Antibody Fv variants against a Sulfurimonas BadM/Rrf2 family transcriptional regulator

The binder covers a largely helical surface of a BadM/Rrf2 family transcriptional regulator from Sulfurimonas, where a stretch rich in lysine and arginine lies beside an acidic helix and loop. The binder is an antibody Fv made of heavy (HC) and light (LC) chain variable domains. All structures and changes in binding come from computation, not measurement.

Target sequence: MPLISTKGSYGLAAICELSKRKENSPMQIKEIALNANVPQNYLEQLLGKLRRAGLVESIRGAKGGYILARPPQDIKILDILMALEDDLKIVDTLVEHPILKLFFEDASESVKSIFNINMMELSAYQNKFLNYNI

Starting design: VH: QVELVQSGAEVKKPGESLKISCKGSGYNFTYHFIGWVRQAPGKGLEWMGEILALRSIIEYSPSFQGQVTISADKSISTAYLQWSSLKASDTAMYYCARENMDELSLKYWGQGTLVTVSS VL: DIALTQPASVSGSPGQSITISCTGTSSDVSLFIYLSWYQQHPGKAPKLMIYEGTKRPSGVSNRFSGSKSGNTASLTISGLQAEDEADYYCSSYDLSPMIFVFGGGTKLTVL

In silico complex, binder last:
């Protein structure tokens, strides 16, 4: 099984779309689904889990939709993944060997630290991509 | 391993306060909901509520709203269930359980804390 | 007002298949998106047997299977064994408005 499933990647894509909004303006689920290229019925459940975890809020009314519950600099990729993937373990079985147990625990924390960047830092990857492909 | 270790059994009188604990280890405590489940003697399971310590998000079952207080201390990876004034009807086994965030199910359970309230 | 109804008891002989039902009090099928089944032996904490209606956690025997039709979920135990004698609870979680309920429980007796 991959460490990050469709749930994690689609949820991250949805948060990316919300983080692009000027002044955290509400975004309707239809627009999020279209821009993130995520099936709308699946996105509805993902947004429910993200809202339960305090990462997004829903706004009622004709100008309503979804907004980030915090500024993009206060939302880490790890926060999103932990809300949707439950466990980010690199090994599936209990490791009883004392040295290998410590090694895999350290490896797991290193993997989690890679995701410990915020949504503003992630958006800077577009600039990095353009620099490598021009 | 994920482990949930609960505080020991309690024998109390009506009107006394009580705070029982559930310490989590083997995972990032603040990123997962801890739920509390009551089981009166010879009775079924009752969900009381849950807490996500990361942002102090607390939900109560309507049946237990105002009856108990759920809290957590992130610094020691511990969730709490608290009564300000116990009743004899609070006699029960109390479990904490960690949810799998994706599955919304109670996969990891504490050993239970037996609370006995009698005069 | 959300409730899950289970039979009070079921029984079977070793080797048989048995089914425990869990019925919601409304026709709202959203109650069963996050349906779980738990096994509880006397004096022990419950153990998760089925989640999302049909999925088994690792370490749970494939003799246990879950199914759903309308507002009724079912737990089926094939090849019944003495160790399967326990109480079984269904549960449901609804993300909006964040409500979790247990069924009343079913005592399984292995004859």
């Amino acid at each position: 099984m991959p460490l990050i499933s469709t749930k994690g990647s689609y949820g991250l894509a949805a948060i990316c779309e919300l983080s692009k909004r000027k002044e955290n303006s509400p975004m309707q689920i239809k627009e999020i689904a279209l821009n993130a290229n995520v099936p709308q019925n699946y996105l509805e459940q993902l947004l429910g889990k993200l809202r339960r975890a305090g990462l997004v809020e829903s706004i009622r009314g004709a100008k309503g939709g979804y907004i980030l519950a915090r500024p993009p600099q206060d939302i880490k990729i790890l926060d999103i993944l932990m809300a949707l993937e439950d466990d980010l373990k690199i090994v599936d079985t209990l490791v009883e060997h004392p040295i290998l147990k410590l090694f895999f625990e350290d490896a797991s924390e290193s993997v989690k630290s890679i995701f410990n960047i915020n949504m503003m830092e992630l958006s800077a990857y577009q600039n990095k991509f353009l620099n490598y492909n021009i | 391993q994920v482990e949930l270790v609960q505080s020991g059994a309690e024998v109390k009188k009506p009107g006394e306060s009580l705070k029982i604990s559930c310490k989590g280890s083997g995972y990032n405590f603040t990123y997962h909901f801890i739920g509390w489940v009551r089981q009166a003697p010879g009775k079924g399971l009752e969900w009381m509520g849950e807490i996500l310590a990361l942002r102090s998000i607390i939900e109560y079952s309507p049946s237990f709203q105002g009856q108990v207080t759920i809290s957590a201390d992130k610094s020691i990876s511990t969730a709490y269930l608290q009564w300000s004034s116990l009743k004899a009807s609070d006699t029960a086994m109390y479990y904490c359980a960690r949810e799998n965030m994706d599955e919304l199910s109670l996969k990891y359970w504490g050993q239970g804390t037996l609370v006995t309230v009698s005069s | 007002d959300i409730a899950l109804t289970q039979p009070a008891s079921v029984s079977g002989s070793p080797g048989q298949s048995i089914t425990i039902s869990c019925t919601g009090t409304s026709s709202d099928v959203s109650l069963f998106i996050y349906l779980s089944w738990y096994q509880q032996h006397p004096g022990k904490a419950p153990k998760l047997m089925i989640y999302e209606g049909t999925k088994r956690p690792s370490g749970v025997s494939n003799r246990f299977s879950g199914s759903k039709s309308g507002n009724t979920a079912s737990l089926t135990i094939s090849g019944l064994q003495a160790e399967d004698e326990a109480d079984y609870y269904c549960s449901s979680y609804d993300l909006s408005p964040m409500i979790f309920v247990f069924g009343g429980g079913t005592k399984l007796t292995v004859l």

Numbering runs sequentially along each chain, without an antibody scheme, and residues with no HC or LC label belong to the target. Each mutant is built on and compared with the reference, the best design up to that point.

The first mutant combines HC Y31N and HC F33W. HC Y31 hydrogen-bonds to D79 and rests against M82, while HC F33 lies against R52. The predicted effect on binding is a large reduction. The mutant cannot be placed reliably on the target, so neither the lost tyrosine nor the larger ring can be singled out.

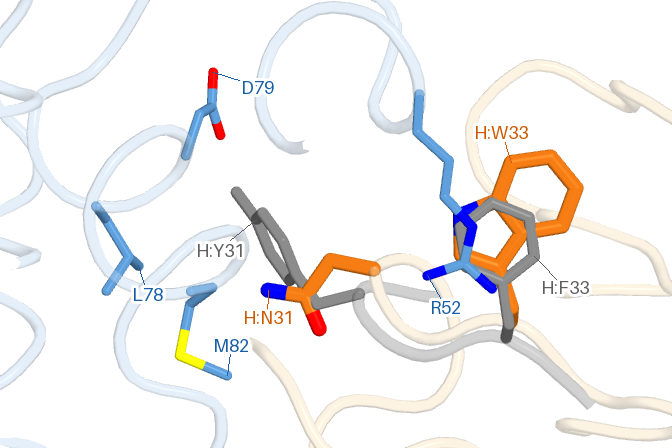
HC Y31N and HC F33W, laid onto the reference pose near R52, L78, D79 and M82, with old side chains gray, new ones orange and target residues blue. Dashes in these pictures mark polar contacts in a single prediction; some don't hold up in repeat predictions, and the text doesn't count them.

HC F33Q and HC L104D put polar groups in place of the ring against R52 and a leucine that grazes the same arginine. Were the binder to take on both, the expected result would be a large loss of binding. No dependable pose emerges, though both mutations plausibly strip nonpolar cover from R52.

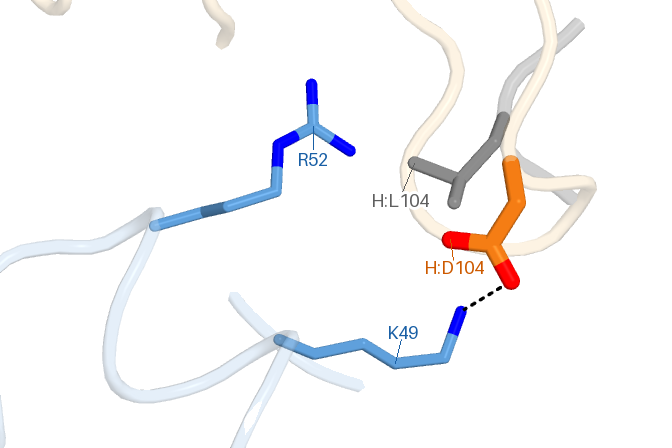
HC L104D beside target K49 and R52.

HC N100Y replaces an asparagine in marginal contact with D86, and LC M98L a methionine lying against R51 and R52. The pair seems to help predicted binding, and this mutant becomes the reference. LC L98 keeps both contacts, while HC Y100 finds no stable partner. Elsewhere HC L104 settles against R52 and LC I33 against Q45, so the benefit may be indirect.

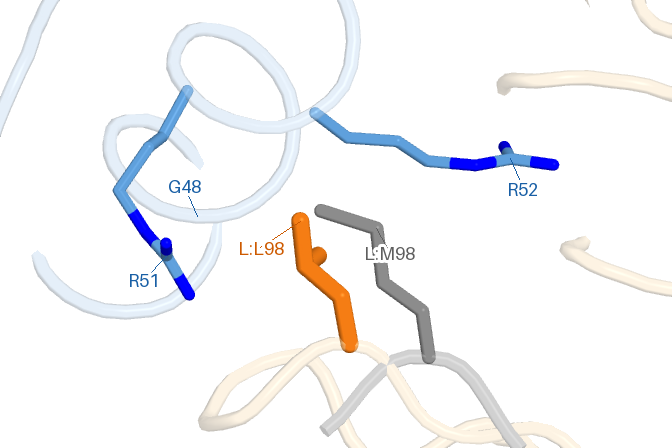
LC M98L with target G48, R51 and R52.

HC M101N changes a CDR-H3 methionine that has no persistent target contact in this reference. It is predicted to enhance affinity and is carried forward. The asparagine hydrogen-bonds to the backbone of M82, and its own backbone bonds to D86, while HC H32 trades a bond to D87 for one to the D86 backbone. A short amide probably suits these exposed backbone groups better than a nonpolar chain.

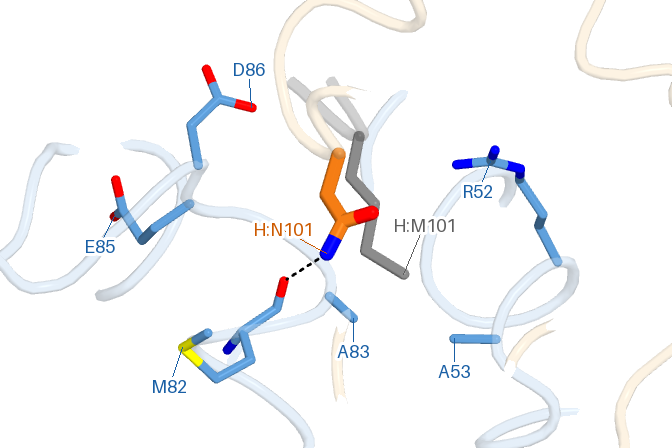
HC M101N with target M82, A83, E85 and D86.

LC L95Y alters a CDR-L3 leucine that sits against G48 and K49 and bonds through its backbone to R51. The mutant's affinity is estimated to be far lower than that of the reference. Tyrosine keeps the same contacts, and the heavy chain gains some with D86 and D87, so the contacts do not explain the loss.

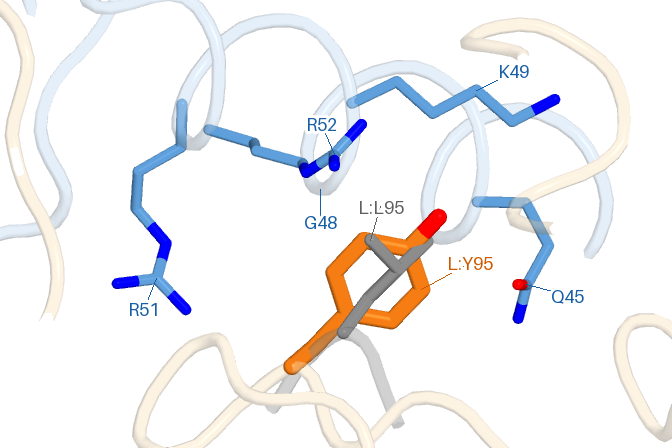
LC L95Y with target G48, K49 and R51.

HC F33P removes the ring against R52, and LC F32W enlarges a residue with no lasting target contact. The computed effect on binding is a large reduction, with no reliable pose. Proline may cost the R52 packing and distort CDR-H1, but a contribution from the tryptophan cannot be excluded.

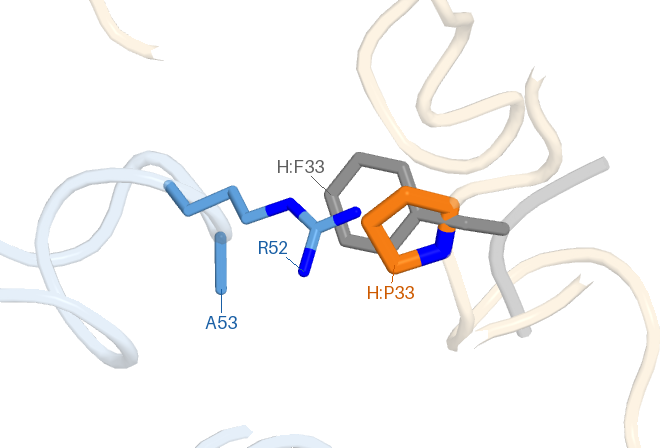
HC F33P beside target R52 and A53.

HC H32K is paired with HC D102S. The histidine bonds to the D86 backbone, while the aspartate forms salt bridges with K7 and K49 but lies near the like-charged D86. With both mutations, the modelled result would be essentially no change in binding, and the reference stays. HC K32 bonds to the backbones of M82, E85 and D86, and HC S102 to those of A83 and E85. These bonds and relief of charge repulsion may offset the lost salt bridges.

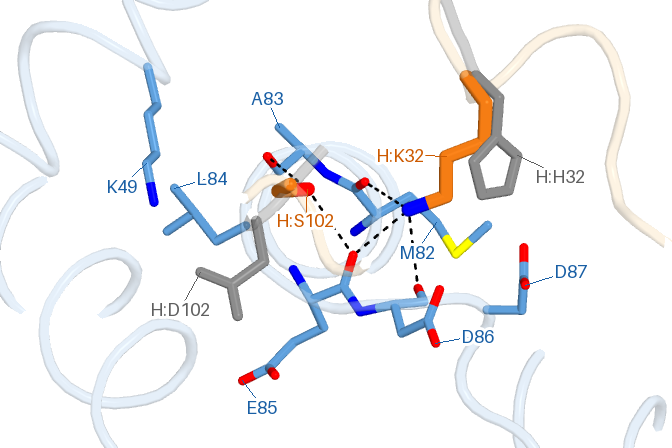
HC D102S and HC H32K with target K49 and M82 through D87.

HC D102M removes the same salt-bridging aspartate, and LC Y34S a tyrosine that hydrogen-bonds to Q45 and leans on K49. The combination seems to hurt predicted binding severely. No trustworthy pose is available, but losing both of these partners of K49 is a plausible cause.

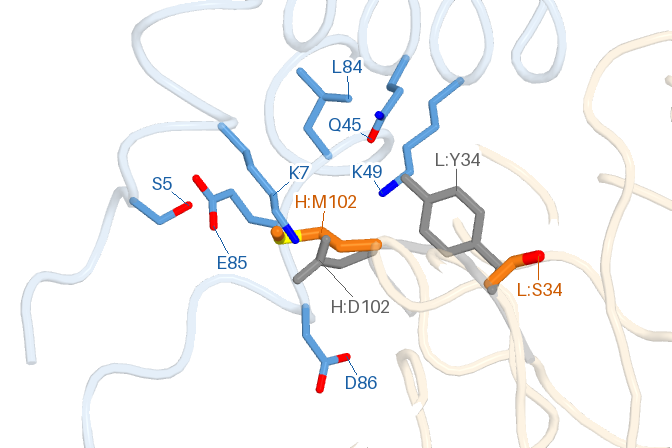
HC D102M and LC Y34S with target K7, Q45 and K49.

HC D102R reverses the charge facing K7 and K49, while LC Y93W replaces a tyrosine that both hydrogen-bonds to R52 and packs against it. Together they are predicted to reduce affinity sharply. The pose is uncertain, though arginine could repel the lysines and tryptophan lacks the tyrosine hydroxyl.

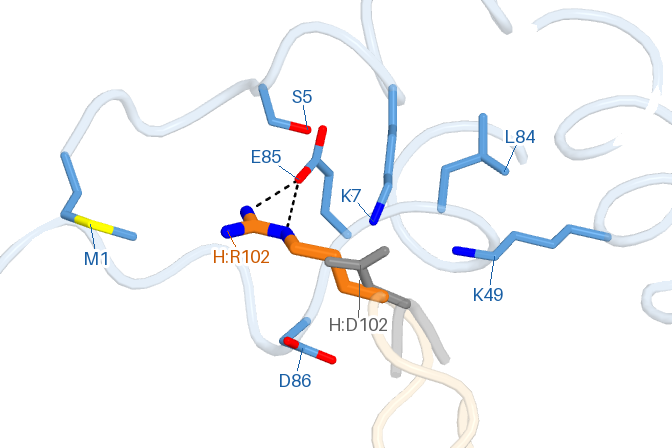
HC D102R with target K7, K49 and D86.

In CDR-H2, HC L54W changes a leucine that only brushes D79, and HC I57T an isoleucine resting on target G54. Affinity is estimated to be far below that of the reference, and no clear binding mode is found. Added bulk at the first site or lost nonpolar surface at the second could be responsible.

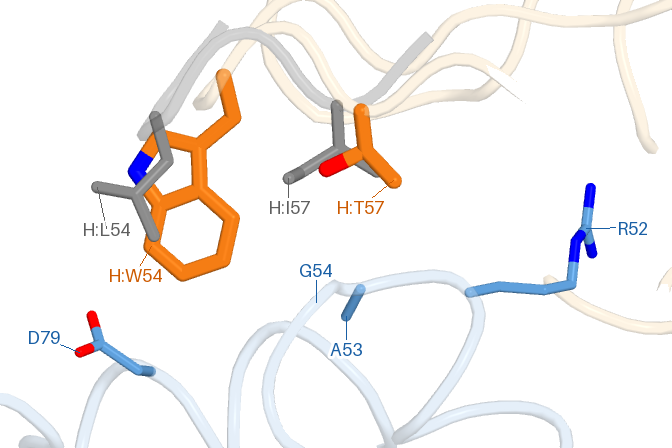
HC I57T and HC L54W with target R52, A53, G54 and D79.

HC R98E reverses the charge of an arginine at the edge of D86, and LC Y93Q removes the tyrosine that engages R52. The predicted effect on binding is a large reduction. The complex cannot be modelled with confidence, but a glutamate near D86 and D87 and a missing ring beside R52 are both likely liabilities.

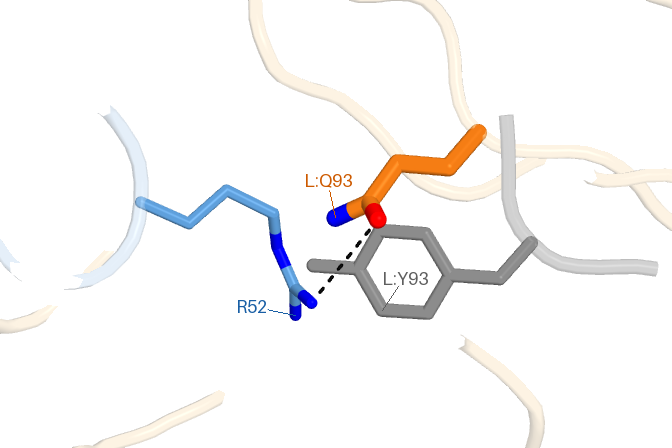
LC Y93Q beside target R52.

HC N28S shortens a CDR-H1 residue with no stable contact, and HC Y100N restores the starting asparagine where tyrosine now lies against D86. Were the binder to take on both, the expected result would be improved binding, and this mutant becomes the reference. HC S28 hydrogen-bonds to K112, HC N100 hydrogen-bonds to D86, and HC R98 gains a salt bridge with D87. The added polar pairing probably helps, although the credit cannot be divided between the mutations.

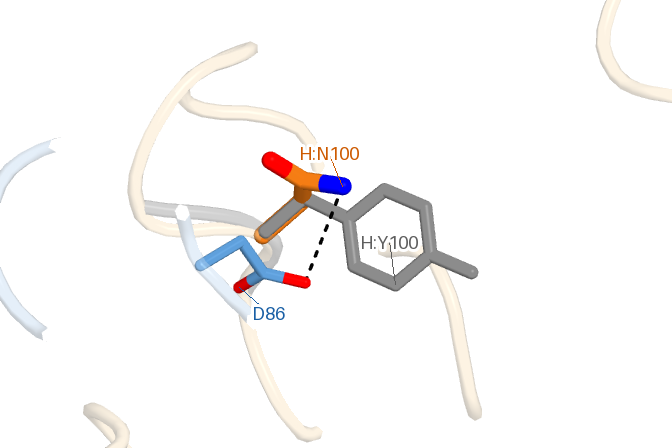
HC Y100N beside target D86.

HC R98H and HC D102Y replace the arginine now paired with D86 and D87 and the aspartate paired with K7 and K49. The change seems to hurt computed binding greatly. The histidine makes no lasting contact, and the tyrosine still touches K7 and K49 but cannot form salt bridges. Several neighboring contacts with D86 also disappear. Loss of charge pairing on both patches is the likely cause.

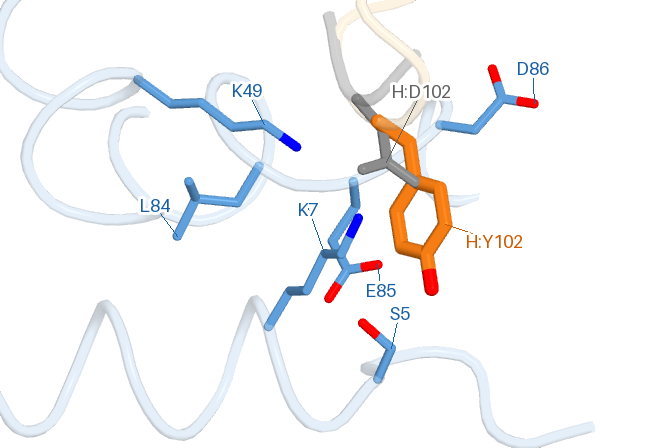
HC D102Y with target K7, K49 and D86.

HC F33Y adds a hydroxyl to the ring against R52, and HC N101M removes the asparagine bonded to M82 and D86. The pair is predicted to reduce affinity substantially. HC Y33 keeps the packing and adds a bond to the R52 backbone, whereas HC M101 merely rests on A83. The lost asparagine bonds are the likelier cause, in line with HC M101N alone, but the tyrosine is not tested separately.

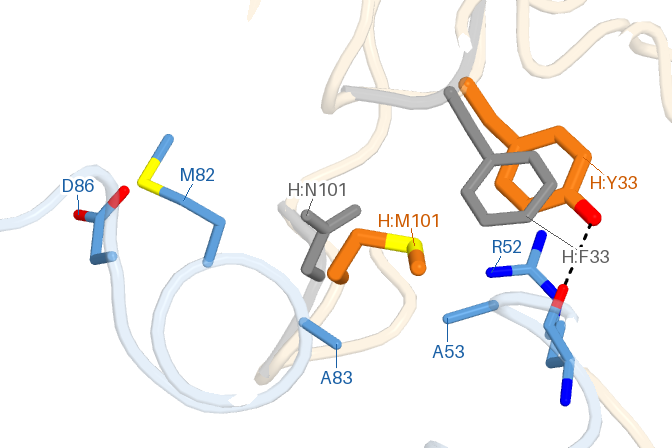
HC N101M and HC F33Y with target R52, M82, A83 and D86.

HC S28L replaces the serine bonded to K112, and LC L95N the leucine contacting G48, K49 and R51. This mutant's affinity is estimated to be much lower than that of the reference. HC L28 lies against M82 and K112 without the hydrogen bond, LC N95 only skims R51, and some heavy-chain contacts with D86 are lost. Either the missing bonds or the vacated helix surface could account for the drop.

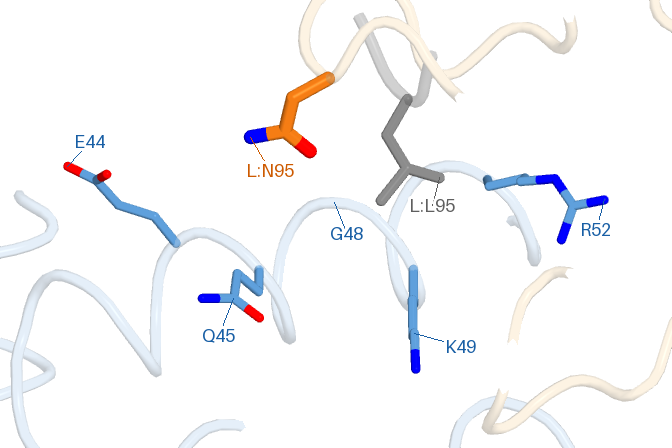
LC L95N with target Q45, G48, K49 and R52.

LC L98M returns methionine to a position where leucine lies against R52. The predicted effect on binding is about neutral, so the leucine stays. Methionine touches both R51 and R52, with mixed gains and losses in the heavy chain. The site apparently accepts either side chain, which leaves the source of the earlier gain from HC N100Y with LC M98L unresolved.

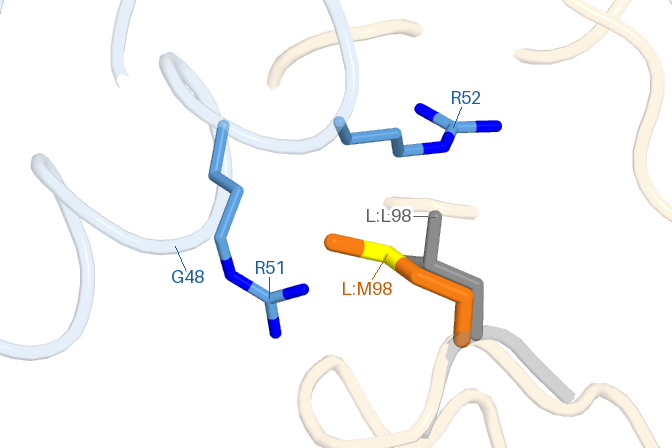
LC L98M with target G48, R51 and R52.

The best design overall differs from the start by HC N28S, HC M101N and LC M98L. It is predicted to bind far better than the starting design, and its interface is modelled with confidence.

Best design: VH: QVELVQSGAEVKKPGESLKISCKGSGYSFTYHFIGWVRQAPGKGLEWMGEILALRSIIEYSPSFQGQVTISADKSISTAYLQWSSLKASDTAMYYCARENNDELSLKYWGQGTLVTVSS VL: DIALTQPASVSGSPGQSITISCTGTSSDVSLFIYLSWYQQHPGKAPKLMIYEGTKRPSGVSNRFSGSKSGNTASLTISGLQAEDEADYYCSSYDLSPLIFVFGGGTKLTVL

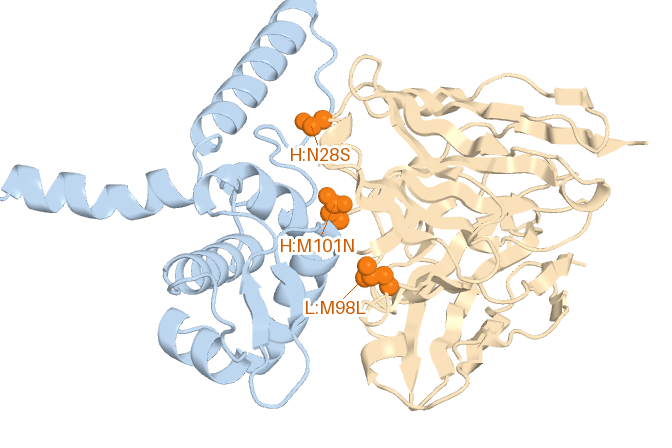
The whole complex, with the target pale blue, the binder pale orange and side chains that differ from the start as orange spheres.

On the target's basic patch, the predictions favor aromatic and acidic side chains. HC F33 and LC Y93 pack against R52 while HC E50 and HC E99, which are never varied, pair with its charge. LC Y34 meets Q45 and K49, and HC D102 bridges K7 and K49, with serine tolerated there in the company of HC H32K. Leucine is preferred to tyrosine at LC 95, over G48, and either leucine or methionine serves at LC 98.

On the acidic patch, the predictions favor hydrogen bonding and positive charge. Asparagine at HC 101, facing the M82 backbone and D86, has the most direct support. Around it, HC N100 and HC H32 bond to D86, HC R98 pairs with D86 and D87, HC Y31 and HC R55 engage D79, and HC S28 reaches the nearby K112. The changes to avoid are removing or enlarging the rings around R52, reversing the charge at HC 98 or HC 102, and trading small hydrogen-bonding residues for nonpolar ones, although most of these warnings rest on paired mutations.